# Side-chain preferences of a nanobody against a DUF4180 protein

The nanobody covers a largely helical surface of a DUF4180 domain-containing protein from Bacteroidota. Neighboring tyrosines, leucines, a glycine and a phenylalanine form a patch suited to nonpolar packing, while acidic side chains nearby offer partners for hydrogen bonds and salt bridges.

Target sequence: MKFEVKIEEIKGREVGEIQSPNILVNNLDDGLDLLGDIYYQGIEVLIMQEKNFHPTFFDLSNGTAGEILQKFSNFRMCLIIVCDFSNFTKKSMKDFIRESNKGDLINFVQSLEEAEHRV

Starting nanobody (VHH): QVQLVETGGGLVQPGGSLRLSCTASGFTIGDHFMNWVRQAPGKGLEWLSGIFGRSGNTYYADSVKGRFTISRDNAKNTLYLQMNSLQPDDTAVYFCARWGPPRRLSLMDYWGQGTQVTVSS

Predicted complex (target, then binder):
């Protein structure tokens, strides 16, 4: 389970951007393993893309996203997901994006440039 | 109440081995980042190793990689550090600690009392 992470300092924080085109989070265990990997690298803000998550991650009814993101929040690991908002038609996911973006721990953005500005 | 208790320290000759244990109460170690940290005489704190995730993925500082092995027994709620090829500069008080990234030791919220390891002829 190795993947490249581009690490740079932005606004005084260690930021990691996942450089893989592959799905890295297929299930809860993958999400927790990822959290551990980035935590021990000293990364404070993780930038990932929608394609790095199995599509079922964004179906909130299965509980996987909720549990993974709760752990990120509990350990104050900031996560920014670059995604195409038009891919999310369910009200539950739209509401989740809106509420998450009110805070600074879990954020959804539409471009890498936006992700970097949101750090 | 959260409590961490280290055991297994002692005096060992150079090249020797020791196994440290840390028994946790008040929380489940499998749900948290668990770490070993040491403080050598007159020095600051040095993070050594961590373990997290349901798979129990492990992480090491370069100074101990290959010589030290972290593990856990979730059924006994106990964290371990197997230390091999010990040298005099491994002499320190060893702590287990919950939370904290390797570079930000100030984020570890619970620490054990520490156990002394002395490597000397």
């Amino acid at each position: 389970m190795k993947f490249e992470v581009k690490i740079e300092e932005i606004k005084g924080r260690e930021v990691g951007e996942i450089q893989s085109p592959n799905i890295l989070v297929n299930n809860l265990d993958d999400g927790l393993d990822l959290l551990g990997d980035i935590y021990y690298q000293g990364i404070e803000v993780l930038i990932m893309q929608e394609k790095n998550f199995h599509p079922t991650f964004f179906d909130l009814s299965n509980g996987t996203a909720g549990e993974i993101l709760q752990k990120f929040s509990n350990f104050r690991m900031c996560l920014i997901i670059v995604c195409d908002f038009s891919n999310f038609t369910k009200k539950s996911m739209k509401d989740f994006i809106r509420e998450s973006n009110k805070g600074d721990l879990i954020n959804f953005v539409q471009s890498l440039e936006e992700a970097e500005h949101r750090v | 109440q959260v409590q961490l208790v280290e055991t297994g320290g002692g005096l060992v000759q150079p090249g020797g081995s020791l196994r440290l244990s840390c028994t946790a109460s008040g929380f489940t170690i499998g749900d948290h980042f668990m770490n070993w940290v040491r403080q050598a005489p007159g020095k600051g704190l040095e993070w050594l190793s961590g373990i997290f995730g349901r798979s129990g993925n492990t992480y090491y500082a370069d100074s101990v990689k290959g010589r030290f092995t972290i593990s856990r027994d979730n059924a006994k709620n106990t964290l371990y550090l197997q230390m091999n090829s010990l040298q005099p500069d491994d002499t320190a008080v060893y702590f287990c600690a919950r939370w904290g990234p390797p570079r930000r030791l100030s984020l570890m919220d619970y620490w054990g009392q520490g156990t002394q390891v002395t490597v000397s002829s």

Residues are numbered sequentially along each chain, not by an antibody scheme, and all edits are to the binder. Structures are computed, and each outcome is a prediction drawn from the modeled interface rather than a measurement.

## N35→V

In CDR1, N35→V is predicted to impair binding relative to the starting design. The asparagine hydrogen-bonds to target Y40, which valine's nonpolar side chain cannot do. Losing that bond is a plausible cause, although the variant cannot be placed reliably on the target.

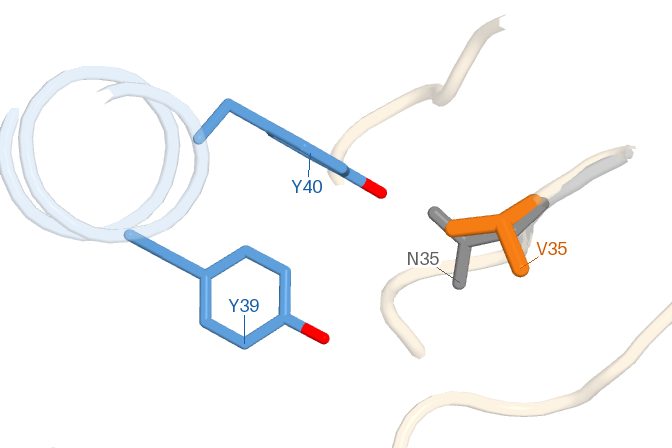
N35→V laid onto the earlier pose, with the old side chain in gray, the new one in orange, and target Y39 and Y40 in blue. Each close-up shows one of several predicted models, with close polar atoms joined by dashes; the description keeps to bonds found in a majority of the models.

## P101→E

Predicted binding is weaker with P101→E in CDR3. Proline rests against target Y39, whereas the glutamate design has no dependable pose. The edit replaces a rigid, nonpolar ring with a flexible, charged chain, so both packing and loop shape may suffer.

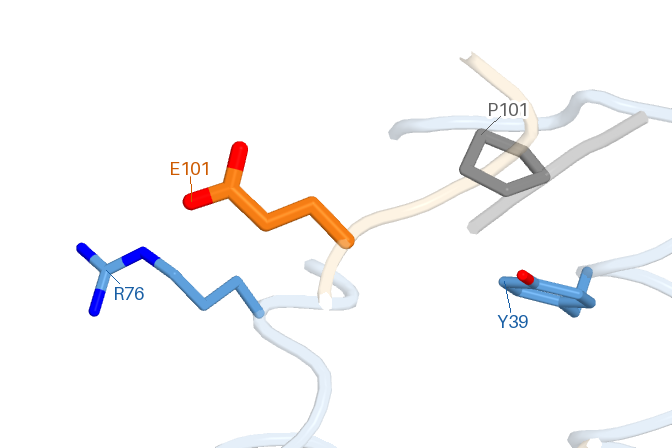
P101→E on the earlier pose, near target Y39 and R76.

## Y59→R

The CDR2 edit Y59→R is predicted to diminish binding. Tyrosine lies against target G36, D37 and Y40, and hydrogen-bonds to both the backbone and side chain of D37. Arginine could in principle pair with that aspartate, but no convincing complex emerges, suggesting that opposite charge cannot substitute for the tyrosine's fit.

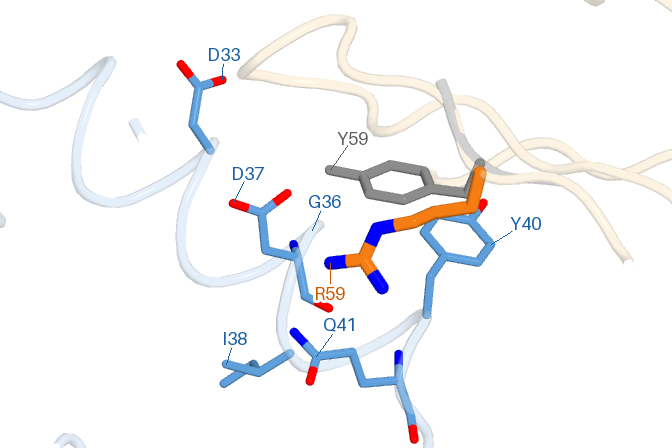
Y59→R overlaid on the earlier pose, with target G36, D37, Y40 and their neighbors.

## G100→N

With G100→N in CDR3, predicted binding is weaker. The glycine backbone hydrogen-bonds to target Y39, while the asparagine's contacts remain uncertain. Glycine allows tight turns and close approaches, and this loop may rely on one or both.

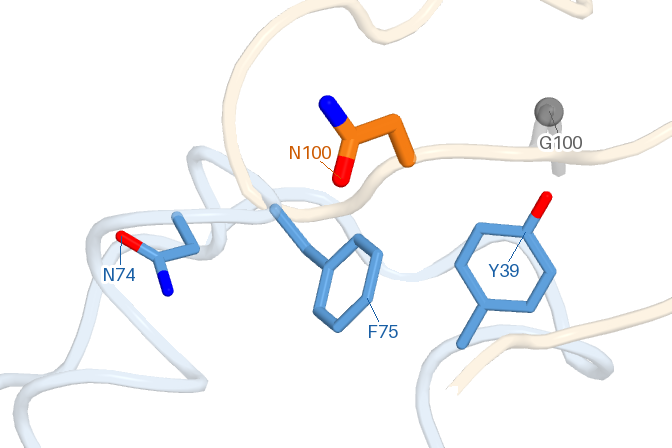
G100→N placed on the earlier pose beside target Y39, N74 and F75.

## F33→W

F33→W enlarges a CDR1 aromatic and is predicted to impair binding. Phenylalanine nestles among target L35, G36, Y39, Y40 and F75. The tryptophan design lacks a reliable placement, perhaps because its double ring is too large for so closely surrounded a site.

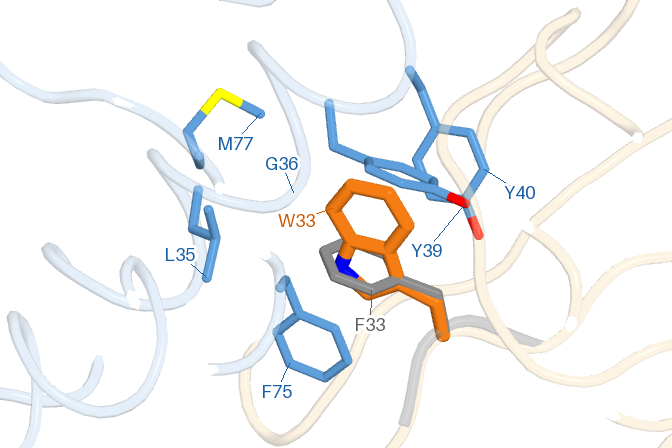
F33→W on the earlier pose, among target L35, G36, Y39, Y40, F75 and M77.

## Y59→F

Removing a CDR2 hydroxyl through Y59→F is predicted to diminish binding. Phenylalanine retains the ring that meets target G36, D37 and Y40, but cannot make the tyrosine's hydrogen bonds to D37. Although the new pose is uncertain, so small a chemical change points to the hydroxyl as important.

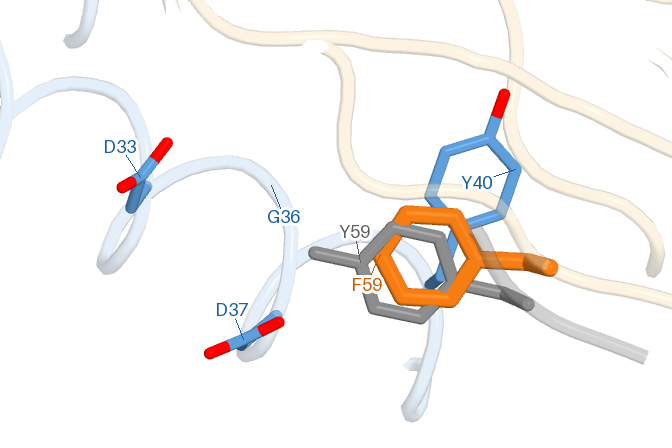
Y59→F with target D33, G36, D37 and Y40.

## P102→L

Predicted binding is weaker after P102→L in CDR3. The proline presses against target Y40, and the leucine design yields no trustworthy arrangement. Since leucine is also nonpolar, proline's compact shape or backbone restraint probably matters more than hydrophobicity alone.

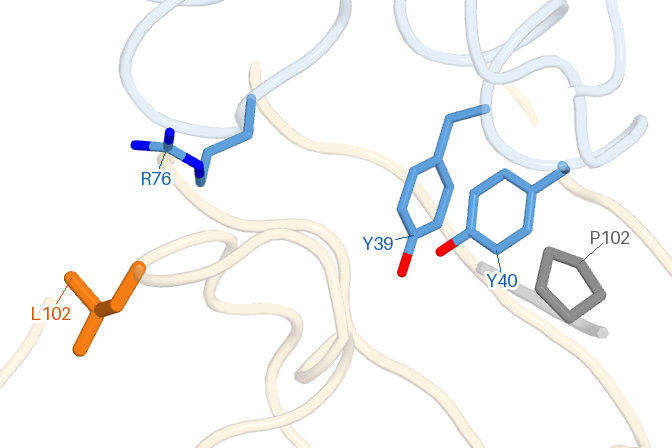
P102→L superimposed on the earlier pose near target Y39, Y40 and R76.

## R103→K

The CDR3 edit R103→K is predicted to improve binding. Arginine only grazes target Q41, and lysine, which keeps the positive charge, has no persistent partner on the target. The contacts do not explain the gain. K103 is carried forward, and this variant replaces the start as the best design so far.

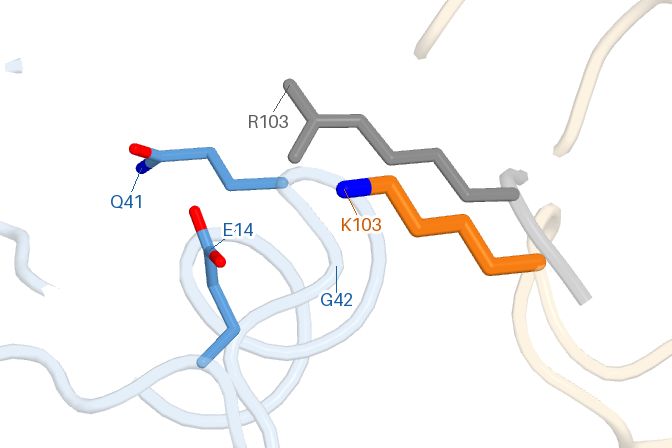
R103→K with target E14, Q41 and G42.

## P101→V

Against the best design so far, P101→V in CDR3 is predicted to impair binding. Proline's contact with target Y39 gives way to an unresolved pose. Both charged glutamate and nonpolar valine fall short here, which suggests a need for the proline ring itself.

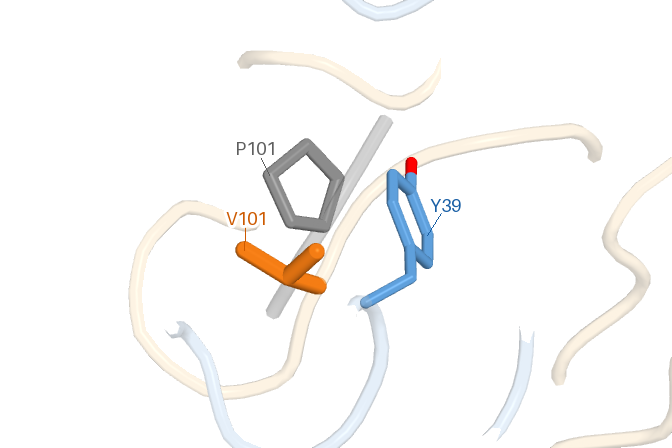
P101→V beside target Y39.

## G100→R

Predicted binding is much weaker with G100→R. In the best design so far, this CDR3 glycine makes only light contact with target Y39, and the arginine design cannot be positioned with confidence. As with asparagine, a side chain may crowd or reshape the loop, and the larger one carries the larger penalty.

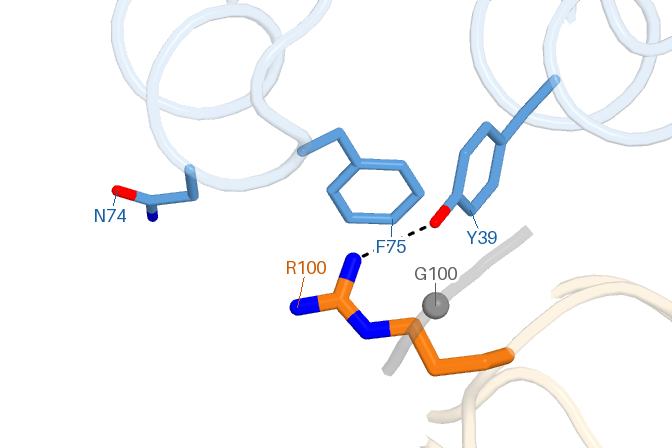
G100→R near target Y39, N74 and F75.

## G53→H

In CDR2, G53→H is predicted to diminish binding sharply. Glycine just brushes target D33, and no reliable pose is found with histidine. With so little direct contact to lose, the likelier cause is lack of room for a ring or a loop conformation that requires glycine.

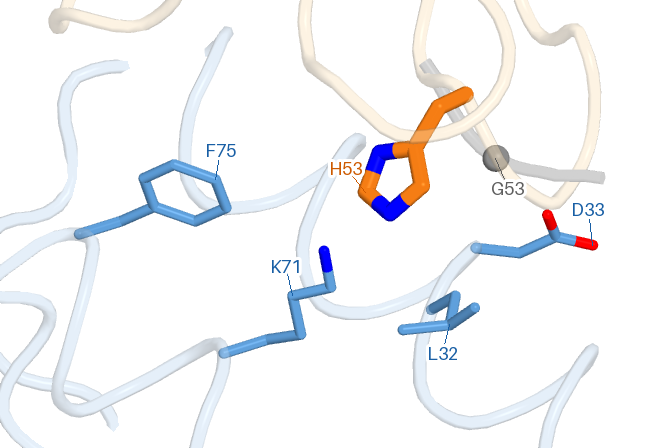
G53→H laid onto the earlier pose, with target L32, D33, K71 and F75.

## D31→G

The CDR1 edit D31→G is predicted to impair binding. Aspartate and glycine alike have only marginal contact with target K71, but elsewhere binder F52 loses its packing against target L35. The effect may therefore be indirect, with a more flexible CDR1 altering how CDR2 sits.

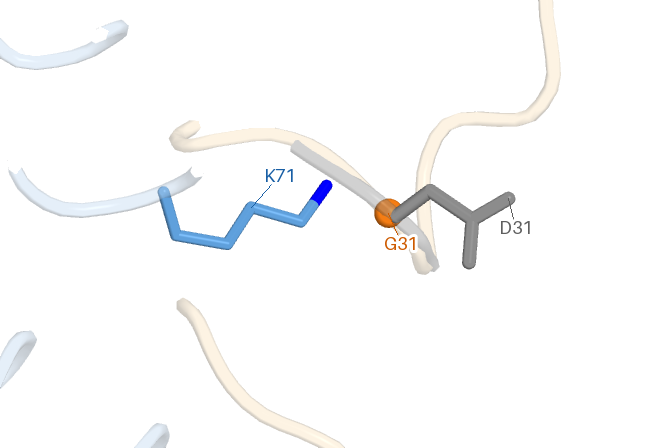
D31→G beside target K71.

## R54→A

R54→A, in CDR2, is predicted to boost binding greatly. Arginine lies against target D29 and forms a salt bridge with it. Alanine gives up the bridge but keeps the packing, and the backbones of binder A54 and S55 both gain hydrogen bonds to target D33. The shorter side chain seems to let the loop settle against the helix, an arrangement apparently worth more than the charge pair. A54 joins K103 in the best design so far.

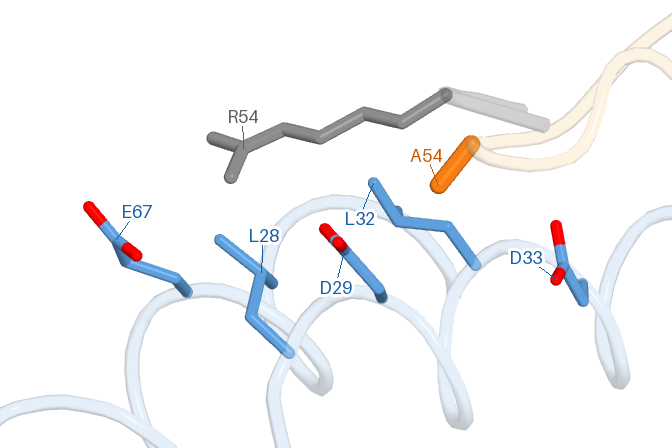
R54→A with target L28, D29, L32, D33 and E67.

## G53→L

With G53→L in CDR2, predicted binding is far weaker. Glycine skims target L32 and D33, whereas leucine finds no lasting contact. Binder A54 also loses its packing with target D29 and its backbone bond to target D33, and binder F33 parts from target L35. Together with the histidine result, this suggests that bulk here displaces the loop.

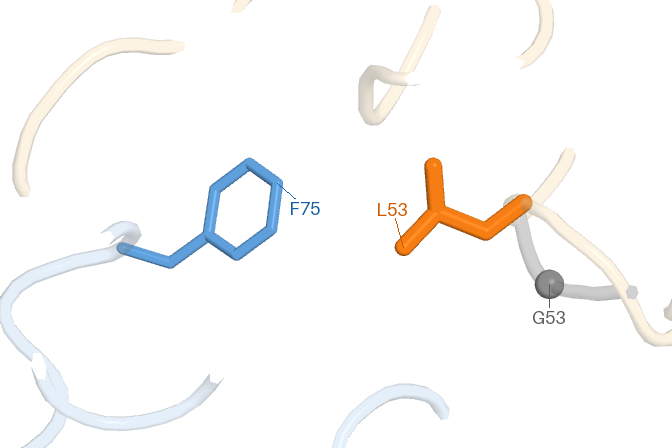
G53→L near target F75, with the old binder laid onto the new pose.

## H32→W

Predicted binding is stronger with H32→W in CDR1. Histidine scarcely reaches target F75, but tryptophan packs against it. The broader aromatic surface plausibly outweighs the accompanying loss of the backbone hydrogen bond between binder G100 and target Y39. W32 is retained alongside A54 and K103.

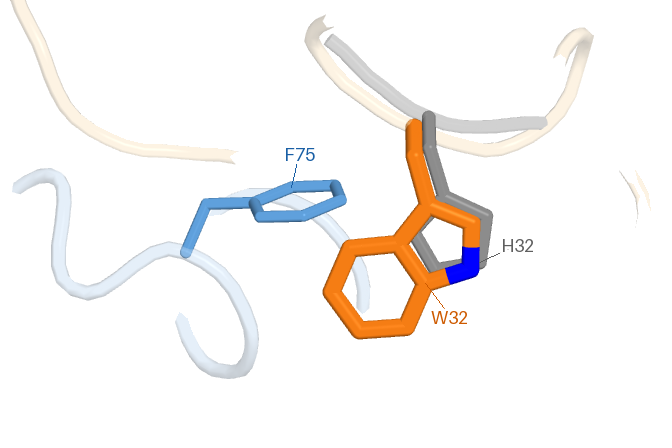
H32→W beside target F75.

## G50→M

The CDR2 edit G50→M is predicted to impair binding severely. Glycine has little contact with target Y40, while methionine lies directly against it. In exchange, that tyrosine loses its packing with binder F33 and its hydrogen bonds to binder N35 and the M34 backbone. Methionine appears to intrude on the space the tyrosine needs, and G50 is kept.

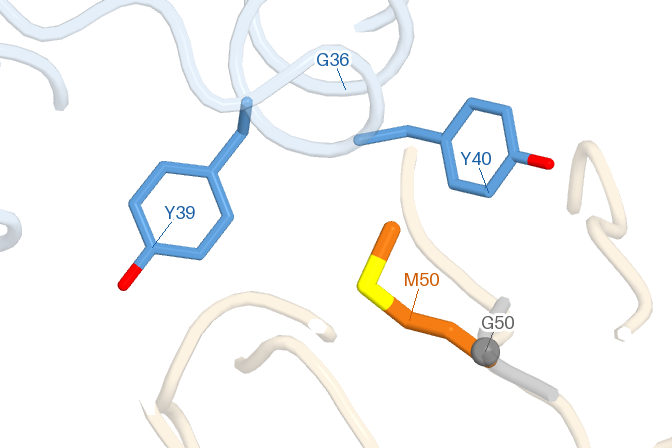
G50→M with target G36, Y39 and Y40.

## H32→W, R54→A and R103→K together

The best design overall combines these edits: QVQLVETGGGLVQPGGSLRLSCTASGFTIGDWFMNWVRQAPGKGLEWLSGIFGASGNTYYADSVKGRFTISRDNAKNTLYLQMNSLQPDDTAVYFCARWGPPKRLSLMDYWGQGTQVTVSS

Its predicted binding is much stronger than that of the starting design, although confidence in the modeled interface is only moderate.

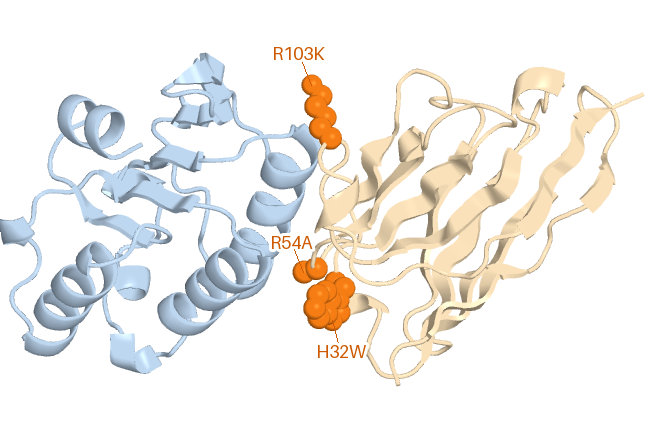
The final complex, with the target in pale blue, the binder in pale orange, and the side chains from H32→W, R54→A and R103→K as orange spheres.

## What the target asks of a binder

The predictions favor aromatic packing over the target's helical patch. Binder F33 and F52 cover target L35, G36 and F75, while binder W32 adds contact with F75 and binder W99 meets target Y39, F75 and R76. Ring size must suit the site: tryptophan is favored at binder position 32, but phenylalanine at 33.

The target's tyrosines are central. Target Y40 is held by binder F33, W47, Y59 and P102, with hydrogen bonds from binder N35 and the M34 backbone, while target Y39 rests against binder P101. On the binder, the models favor keeping the polar N35, both CDR3 prolines, and Y59 with the hydroxyl that can bond to target D37.

Along the acidic helix, they favor a small residue at binder position 54, with A54 and S55 hydrogen-bonding to target D33. Binder R104 keeps a salt bridge with target E44, but nearby acid does not make arginine the better choice at 54 or 59. Lysine at binder position 103 and aspartate at 31 are preferred despite little direct contact.

Above all, the predictions argue against bulky replacements for binder G50, G53 and G100. These glycines touch the target only lightly, yet large side chains in their place bring the steepest predicted losses, probably by taking away the room or flexibility on which neighboring contacts depend.